# Designing a minibinder against bacterial MsrB

The target was the bacterial peptide methionine sulfoxide reductase MsrB.

Target sequence: MAEDANARDAHVGGDRPSRDKVVKSEAEWMSCLTPEQFRVARQHGTERAFTGPYWDDKRAGLYHCVACDAPLFRSETKFDSGTGWPSFFAPISPDALASHEDRTLGMRRVEVRCARCDSHLGHVFPDGPPPTGLRFCMNGTALKLTLDAAPEGEAGNAA

Starting minibinder: MSAEELFEYFLKIIERIRKSGYGNSEDLKYAREIFKILLPLFRRKKESSKPKELFKIYEYVFSP

Predicted complex (target, then binder):
Amino acid sequence: MAEDANARDAHVGGDRPSRDKVVKSEAEWMSCLTPEQFRVARQHGTERAFTGPYWDDKRAGLYHCVACDAPLFRSETKFDSGTGWPSFFAPISPDALASHEDRTLGMRRVEVRCARCDSHLGHVFPDGPPPTGLRFCMNGTALKLTLDAAPEGEAGNAA
Amino acid sequence: MSAEELFEYFLKIIERIRKSGYGNSEDLKYAREIFKILLPLFRRKKESSKPKELFKIYEYVFSP
Repeated sequence: MAEDANARDAHVGGDRPSRDKVVKSEAEWMSCLTPEQFRVARQHGTERAFTGPYWDDKRAGLYHCVACDAPLFRSETKFDSGTGWPSFFAPISPDALASHEDRTLGMRRVEVRCARCDSHLGHVFPDGPPPTGLRFCMNGTALKLTLDAAPEGEAGNAA
Repeated sequence: MSAEELFEYFLKIIERIRKSGYGNSEDLKYAREIFKILLPLFRRKKESSKPKELFKIYEYVFSP
């Protein structure tokens, strides 16, 4: 079982936080993701700018990890970066993401992964807008948007 | 400033980012703003290789 591996993310025994971790074999991931989702989320692939989902999406909702369905970003933190990738200035919570130093390209970048299943999402940069100054630059292929419900009762009571 | 002059300035900013790692946030912002200006200008020149070149350089630094 995954909890016997090297205790890398081990919680103190006896009381685990909600059983949030999702661990699957490569074959299991391949069976539940499209080939492009697998390439990006599990094999650290990168979608080309302006070709993936969500870079120009303005709908209200919650962006989930495409692999494990963990909530990652609220649409209210999404902004138009002009880059051709969906961009957010903050995650839904600090525990939603895991950071990893990335020294490829001859420079240090900070890779961002889903904290629950370790899927690759993208990178974070310090050129974002207030309030955080951060730009979480995500592969849209690694995300899935669930739209907010329209408010139903309150508008109908305008008497 | 001509599109070619702006492209040369873009390349200088990219080189600073490469040398400094994360670079300072101003260089990143400038590179993004210059990219937004250059891309449509170069796309209108269908016979040019500049849009592909610009895109590859930008993606090298800014990809997720």

All structures and effects described here came from a structural model, and remain plausible but untested predictions.

## The contacts around MsrB Asp127 and Arg108

Step 1 changed the binder's isoleucine 17 to arginine, arginine 18 to asparagine, arginine 32 to lysine and phenylalanine 62 to tyrosine. Ile17 and Arg18 had grazed the target's Met107, and Phe62 its Trp85, Phe125 and neighbours. Arg32 had formed a salt bridge with MsrB Asp127 and hydrogen bonds to the backbone of Ser81 and Asp127. Predicted affinity decreased sharply, and the starting design remained the incumbent, the best so far. No reliable pose emerged. Lysine cannot reproduce arginine's spread of hydrogen bonds, but no single substitution could be blamed.

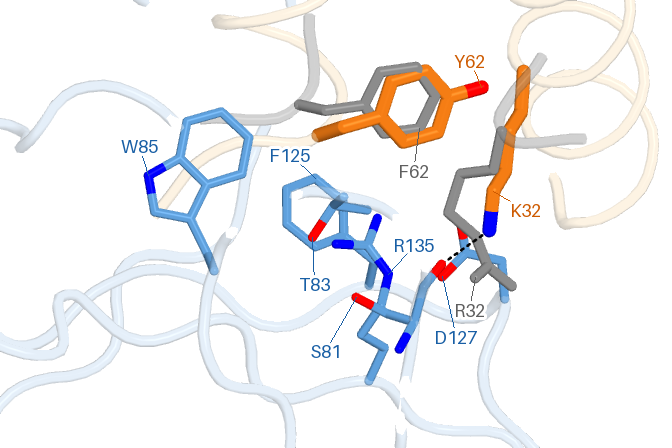
Arginine 32 to lysine and phenylalanine 62 to tyrosine near MsrB Ser81, Trp85 and Asp127, with old side chains gray, new ones orange and target residues blue. Each close-up shows one of several predicted models, with close polar atoms joined by dashes; the text goes by what most predictions agree on, which may be fewer bonds.

Step 2 changed leucine 28 to arginine in the binder's second helix, where leucine had rested against the target's Pro126 and Asp127. The variant scored far below the incumbent. Arginine kept the Asp127 contact but lost Pro126 and approached MsrB Arg135, so charge repulsion probably compounded the loss of nonpolar packing.

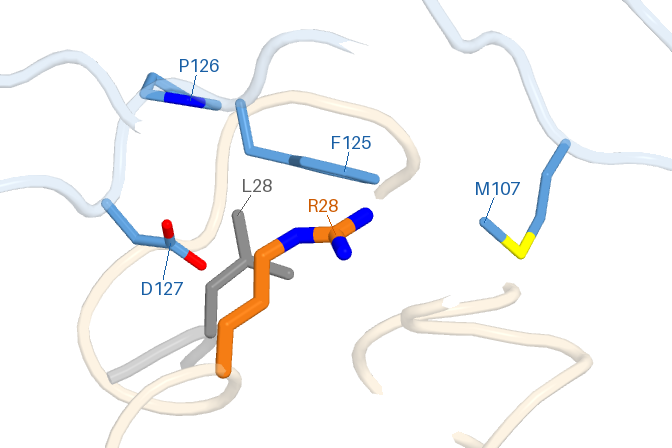
Leucine 28 to arginine beside MsrB Pro126 and Asp127.

Step 3 changed tyrosine 22 to methionine, in a binder loop that had leaned on the target's Arg108 and Arg109. Predicted binding was essentially unchanged, and the incumbent stayed. Methionine only brushed Arg108, while the binder's Leu28 gained contact with MsrB Phe125. Either that compensated or the ring had contributed little.

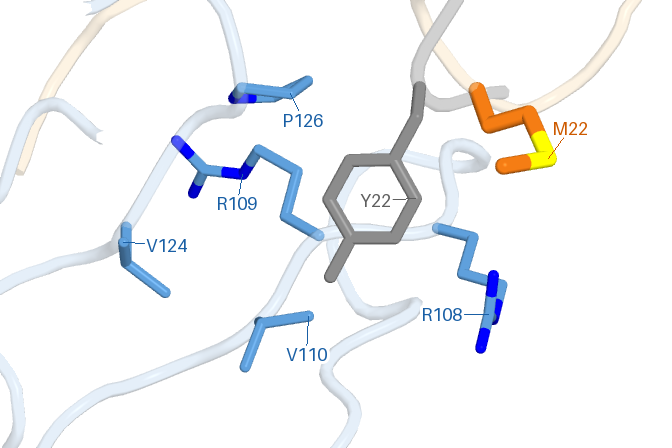
Tyrosine 22 to methionine near MsrB Arg108 and Arg109.

Step 4 combined tyrosine 22 to phenylalanine, leucine 28 to asparagine, lysine 36 to glutamine and glutamate 59 to isoleucine. The first two had made the contacts just described; Lys36 had touched the target's Gly82, and Glu59 had met Trp85 and hydrogen-bonded to the Ala49 backbone. This was a much poorer predicted binder, with no dependable placement. Losing the leucine's packing or the glutamate's hydrogen bond could have mattered, though neither was isolated here.

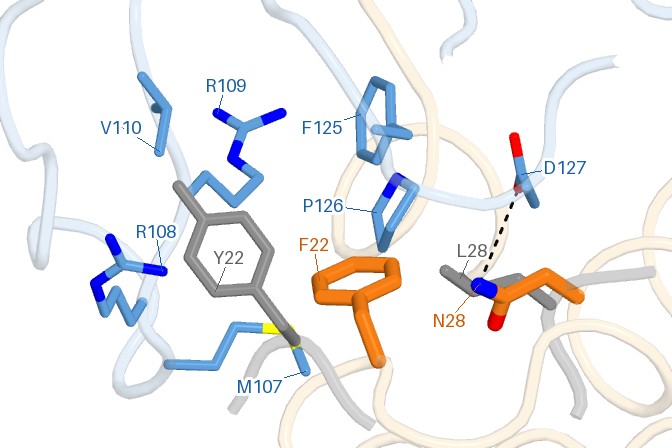
Tyrosine 22 to phenylalanine and leucine 28 to asparagine near MsrB Arg108, Arg109, Pro126 and Asp127.

## The Trp85 surface and its surroundings

Step 5 changed tyrosine 58 to histidine in the binder's third helix. Tyrosine had lain against the target's Thr83 and Trp85. Predicted affinity increased, and this variant became the incumbent. Histidine preserved both contacts and added a hydrogen bond to the Thr83 backbone. Its smaller ring probably placed a nitrogen where it could bond while still offering a flat face for packing.

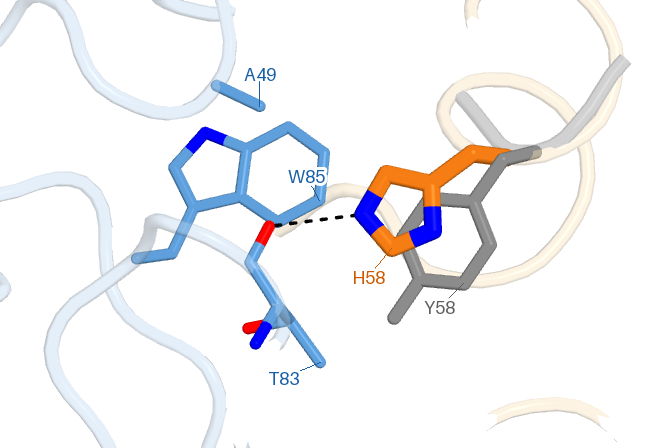
Tyrosine 58 to histidine beside MsrB Thr83 and Trp85.

Step 6 changed the binder's phenylalanine 62 to leucine. The ring had loosely touched MsrB Trp85, Phe125, Asp127, Arg135 and Cys137. The substitution was predicted to impair binding. Leucine retained most of these light contacts but no longer reached Asp127, suggesting that it filled the space less well.

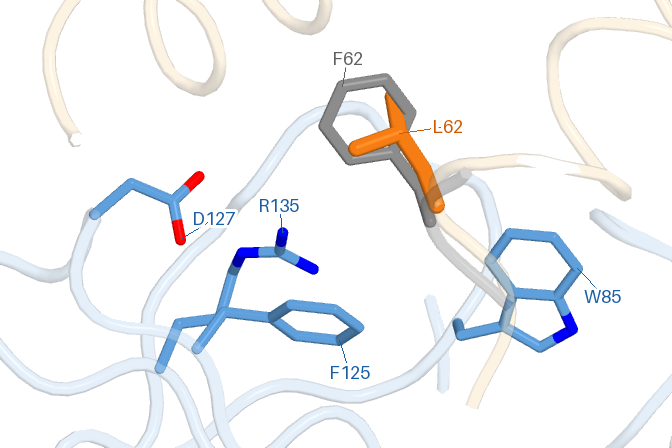
Phenylalanine 62 to leucine among MsrB Trp85, Phe125, Asp127 and Arg135.

Step 7 paired glycine 21 to glutamate with valine 61 to glutamine. Gly21, in a binder loop, had no persistent contact, and Val61 had skimmed the target's Phe125. The pair scored below the incumbent. Glu21 formed a salt bridge with MsrB Arg103, and Gln61 brushed Met107 and Phe125, but the binder's Tyr22 lost its packing against Arg109 and Phe125. The new bridge may not have repaid that disturbance.

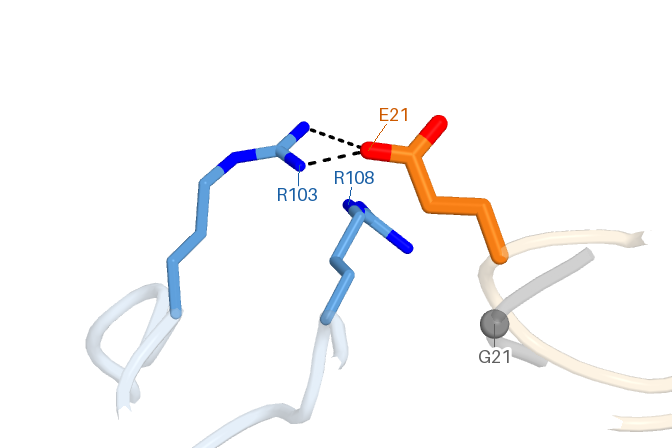
Glycine 21 to glutamate near MsrB Arg103 and Arg108.

Step 8 changed the binder's lysine 29, which had rested on the target's Asp127, to arginine. Predicted affinity held steady, so Lys29 stayed. Arginine made the same contact without forming a salt bridge, and the two long, positive side chains appeared interchangeable.

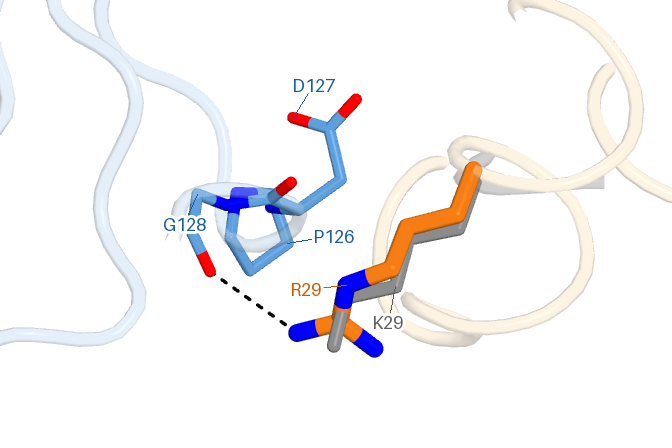
Lysine 29 to arginine beside MsrB Pro126, Asp127 and Gly128.

Step 9 changed phenylalanine 62 to tyrosine alone, at the ring's loose seat between MsrB Trp85, Phe125 and Arg135. The result was a poorer predicted binder. Tyrosine made the same glancing contacts, while the binder's Arg32 stopped packing against Arg135. The hydroxyl may have been awkward to accommodate in this setting, but the contacts offered no clear explanation.

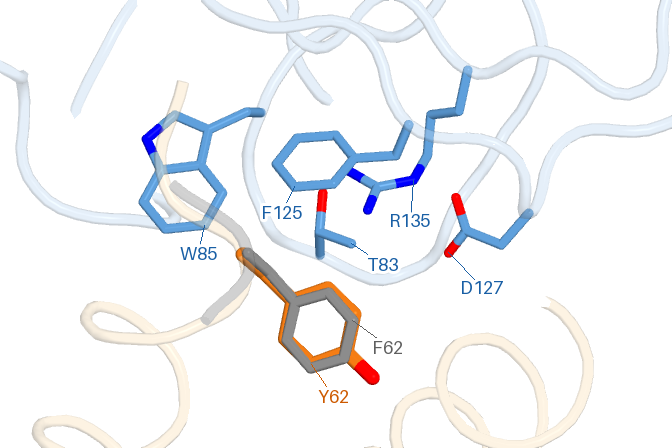
Phenylalanine 62 to tyrosine near MsrB Thr83, Trp85, Phe125 and Arg135.

## The binder's C-terminal end and neighbouring contacts

Step 10 changed lysine 36 to histidine, leucine 39 to methionine, histidine 58 to asparagine and proline 64 to asparagine. Lys36 had touched the target's Gly82, Leu39 its Phe50, and His58 its Thr83 and Trp85. Pro64, the binder's terminal residue, had nestled among MsrB Thr46, Trp85, Cys137, Met138 and Asn139, its backbone hydrogen-bonded to Thr46. The variant scored far below the incumbent and could not be placed with confidence. Removing both rings that met Trp85 was a plausible, unproven cause.

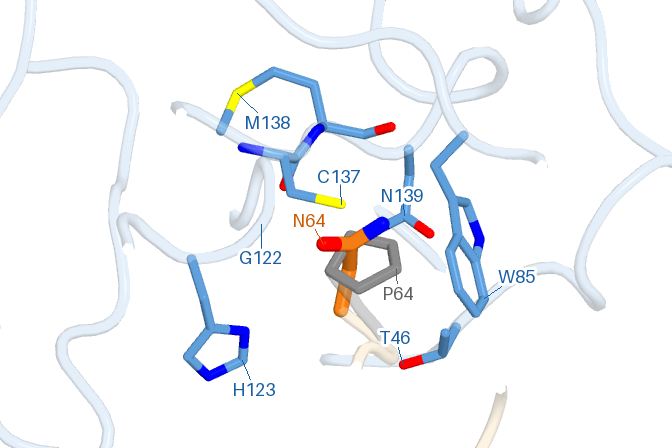
Proline 64 to asparagine near MsrB Thr46, Trp85, Cys137 and Asn139.

Step 11 changed the binder's phenylalanine 62 to valine, removing the ring that had brushed MsrB Trp85 and Phe125. Predicted affinity fell steeply. Valine touched the target's Thr83 and made a backbone hydrogen bond to Arg135, while the binder's Tyr22 lost Phe125. A short, branched side chain, also less suited to a helix, probably left the space underfilled and shifted the fit.

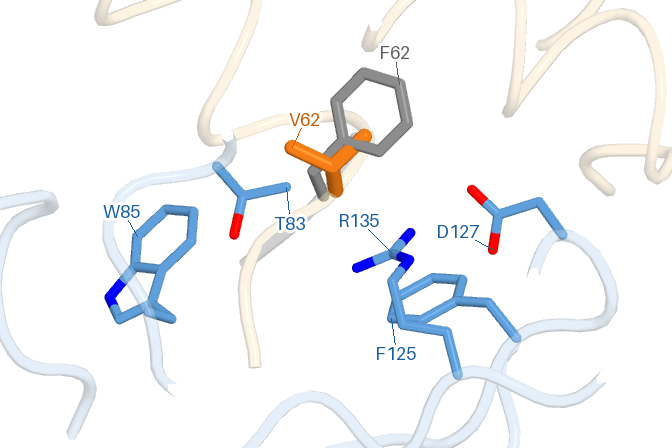
Phenylalanine 62 to valine near MsrB Thr83, Trp85, Phe125 and Arg135.

Step 12 changed proline 64 to threonine, in the pocket lined by the target's Thr46, Trp85 and Cys137. This was predicted to impair binding severely. Threonine lost Thr46 but kept the other packing, and hydrogen-bonded to MsrB Asn139 and, through its backbone, to His120 and His123. Proline's ring restricts the backbone, and the new bonds probably could not replace that preset shape.

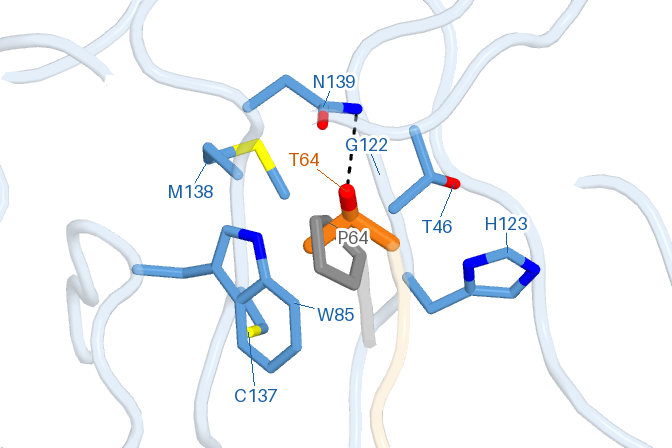
Proline 64 to threonine among MsrB Thr46, Trp85, His123 and Asn139.

Step 13 combined isoleucine 17 to lysine, arginine 32 to glutamate, phenylalanine 55 to valine and phenylalanine 62 to aspartate. Ile17 had grazed the target's Met107, Arg32 had paired with Asp127, Phe55 had met Phe50, and Phe62 had sat loosely by Trp85. The outcome was a far poorer predicted binder, without a trustworthy pose. Placing two acids near MsrB Asp127 likely replaced attraction with repulsion, although the individual effects could not be separated.

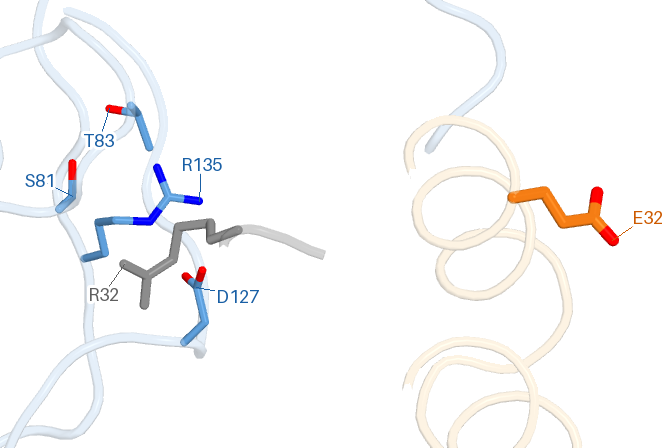
Arginine 32 to glutamate near MsrB Ser81, Asp127 and Arg135, with the variant laid onto the earlier design's pose.

Step 14 changed the binder's phenylalanine 62, lightly in contact with both MsrB Asp127 and Arg135, to glutamate. Predicted affinity decreased. Glutamate formed a salt bridge with Arg135 but also lay near the negative Asp127, which lost its contact with the binder's Lys29. With opposite target charges so close together, attracting one apparently meant repelling the other.

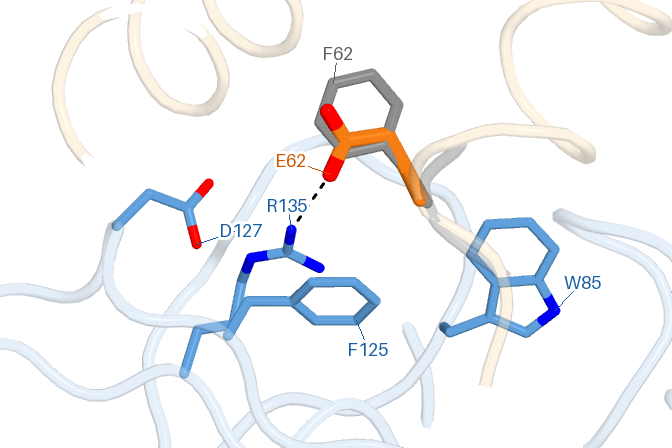
Phenylalanine 62 to glutamate near MsrB Asp127 and Arg135.

Step 15 changed leucine 39 to lysine, glutamate 59 to aspartate, tyrosine 60 to phenylalanine and phenylalanine 62 to methionine. In the incumbent, Leu39 had touched the target's Phe50, Glu59 had bonded to Arg48 and the Ala49 backbone, Tyr60 to the Leu105 backbone, and Phe62 had brushed Trp85. The combination scored below the incumbent. Much of the packing survived, but the shorter Asp59 lost its salt bridge and hydrogen bond, and Phe60 had no hydroxyl to offer. Those losses, or the missing ring at 62, could have contributed.

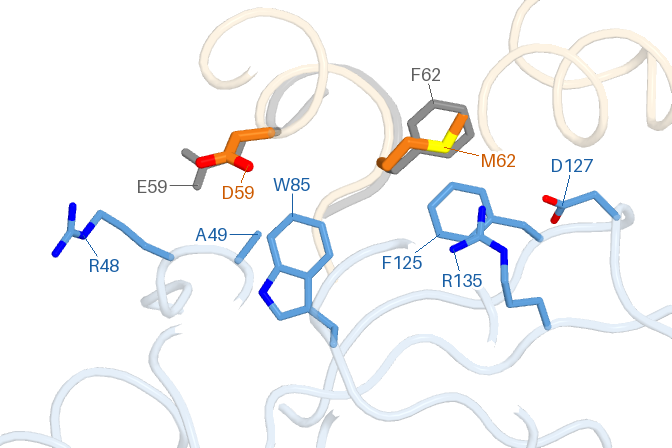
Glutamate 59 to aspartate and phenylalanine 62 to methionine near MsrB Arg48, Ala49, Trp85 and Phe125.

Step 16 changed the binder's proline 64 to isoleucine, at its contact with MsrB Thr46, Trp85 and their neighbours. Predicted binding was greatly impaired. Isoleucine kept all of proline's partners and added backbone hydrogen bonds to the target's His120 and His123. The contacts did not explain the drop, which again suggested that proline's shape or rigidity mattered.

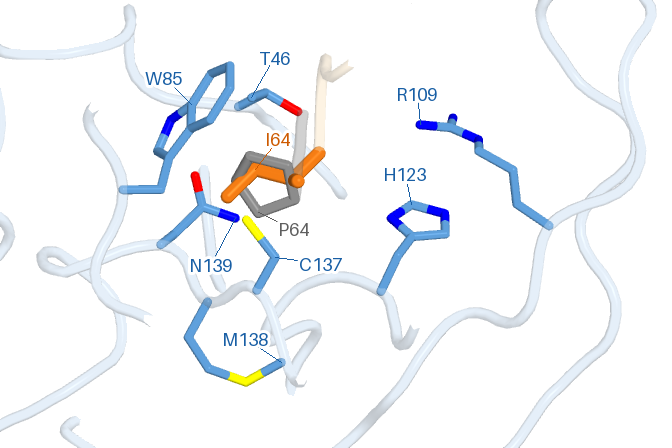
Proline 64 to isoleucine among MsrB Thr46, Trp85, His123 and Cys137.

Step 17 changed proline 64 to aspartate, replacing the ring that had lain against the target's Trp85, Cys137 and Met138. The variant scored well below the incumbent. Aspartate gave up that packing and hydrogen-bonded to MsrB His120, His123 and Asn139, and through its backbone to Arg109. These polar contacts seemed a poor exchange for proline's compact fit.

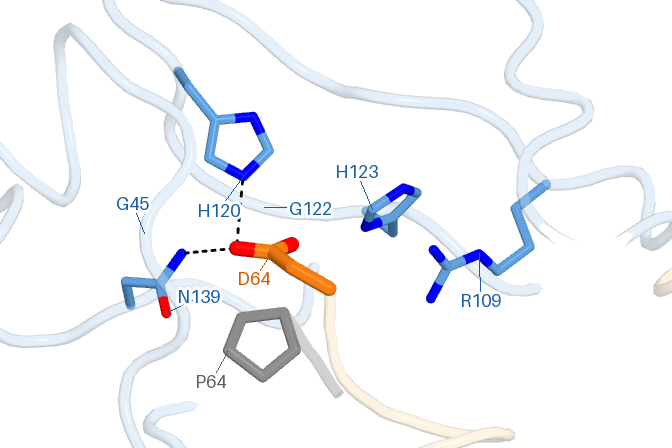
Proline 64 to aspartate near MsrB Arg109, His120, His123 and Asn139, with the old binder laid onto the new pose.

## The Met107 and Phe50 flanks

Step 18 changed glycine 21 to aspartate, isoleucine 57 to valine, tyrosine 60 to leucine and phenylalanine 62 to tyrosine. Gly21 and Ile57 had no lasting target contacts. Tyr60 had packed against MsrB Leu105 and Met107 and bonded to the Leu105 backbone, while Phe62 had skimmed Trp85 and Phe125. Together they were predicted to improve binding, and all four entered the incumbent.

Asp21 lay against the target's Arg108 and hydrogen-bonded to its backbone, possibly securing the binder's loop. Val57 stayed out of contact, Leu60 kept the packing without the hydrogen bond, and Tyr62 settled against MsrB Thr83. Since Tyr62 alone had lowered predicted affinity, it was either helped by its new context or outweighed by its companions.

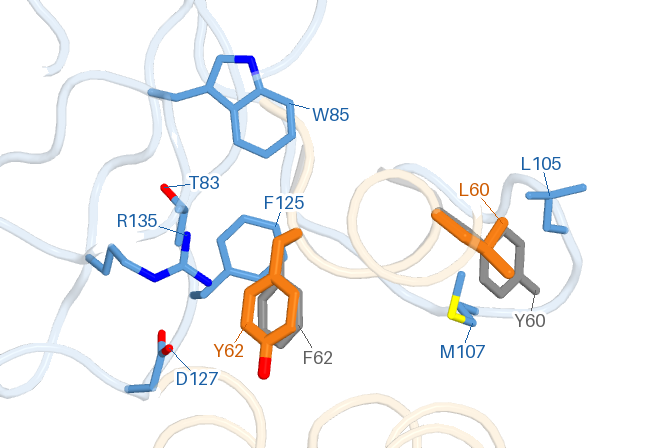
Phenylalanine 62 to tyrosine and tyrosine 60 to leucine near MsrB Thr83, Trp85, Leu105 and Met107.

Step 19 paired leucine 39 to arginine with proline 40 to lysine in the binder's second helix. Leu39 had rested on the target's Phe50, and Pro40 had no regular contact. This was a better predicted binder and became the incumbent. Arg39 still met Phe50, and Lys40 stayed clear of the target. Elsewhere, the binder's Asp21 gained MsrB Met107, while Glu59 lost its salt bridge to Arg48. Arginine can lie favourably against an aromatic ring, and removing proline can steady a helix, but neither substitution was tested alone.

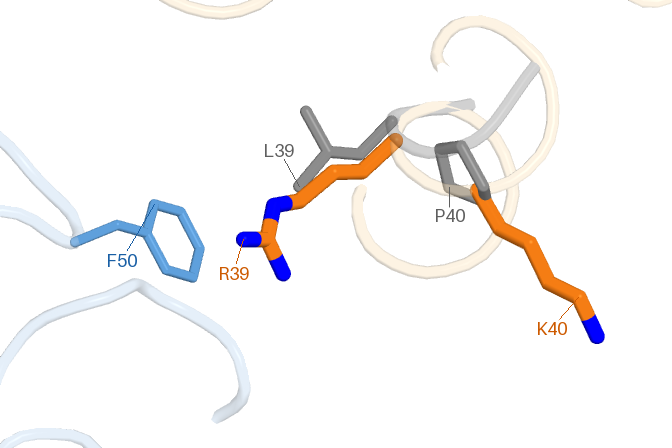
Leucine 39 to arginine and proline 40 to lysine near MsrB Phe50.

## The interface as a whole

The design from step 19 was the best overall, scoring far above the start with a confidently predicted interface. It carried the substitutions from steps 5, 18 and 19.

Final minibinder: MSAEELFEYFLKIIERIRKSDYGNSEDLKYAREIFKILRKLFRRKKESSKPKELFKVHELVYSP

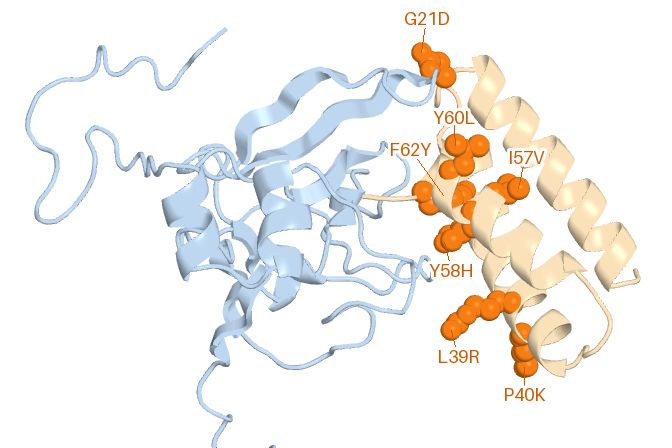
The final complex, with MsrB pale blue, the binder pale orange and side chains that differ from the start as orange spheres.

The predictions favored a binder that met MsrB Trp85 with two compact rings: histidine at 58, also bonded to the Thr83 backbone, and proline at 64, tucked between Thr46, Trp85 and Cys137. Position 62 preferred an aromatic side chain, with phenylalanine ahead of tyrosine in the only direct comparison. At the target's Pro126 and Asp127, the favored arrangement kept a nonpolar Leu28 and a salt-bridging Arg32, although Arg32 was only ever replaced alongside other residues. Positions 22 and 29 tolerated methionine and arginine.

On the flanks, the best predicted binder placed Phe35, Arg39 and Phe55 against MsrB Phe50, Glu59 at the Ala49 backbone, Asp21 at the Arg108 backbone and Leu60 against Met107, with no proline at 40. Support for these came only from combinations or retained contacts. The predictions disfavored arginine at 28, near the target's Arg135; smaller or acidic residues at 62; and every replacement tried for Pro64, even those that added hydrogen bonds.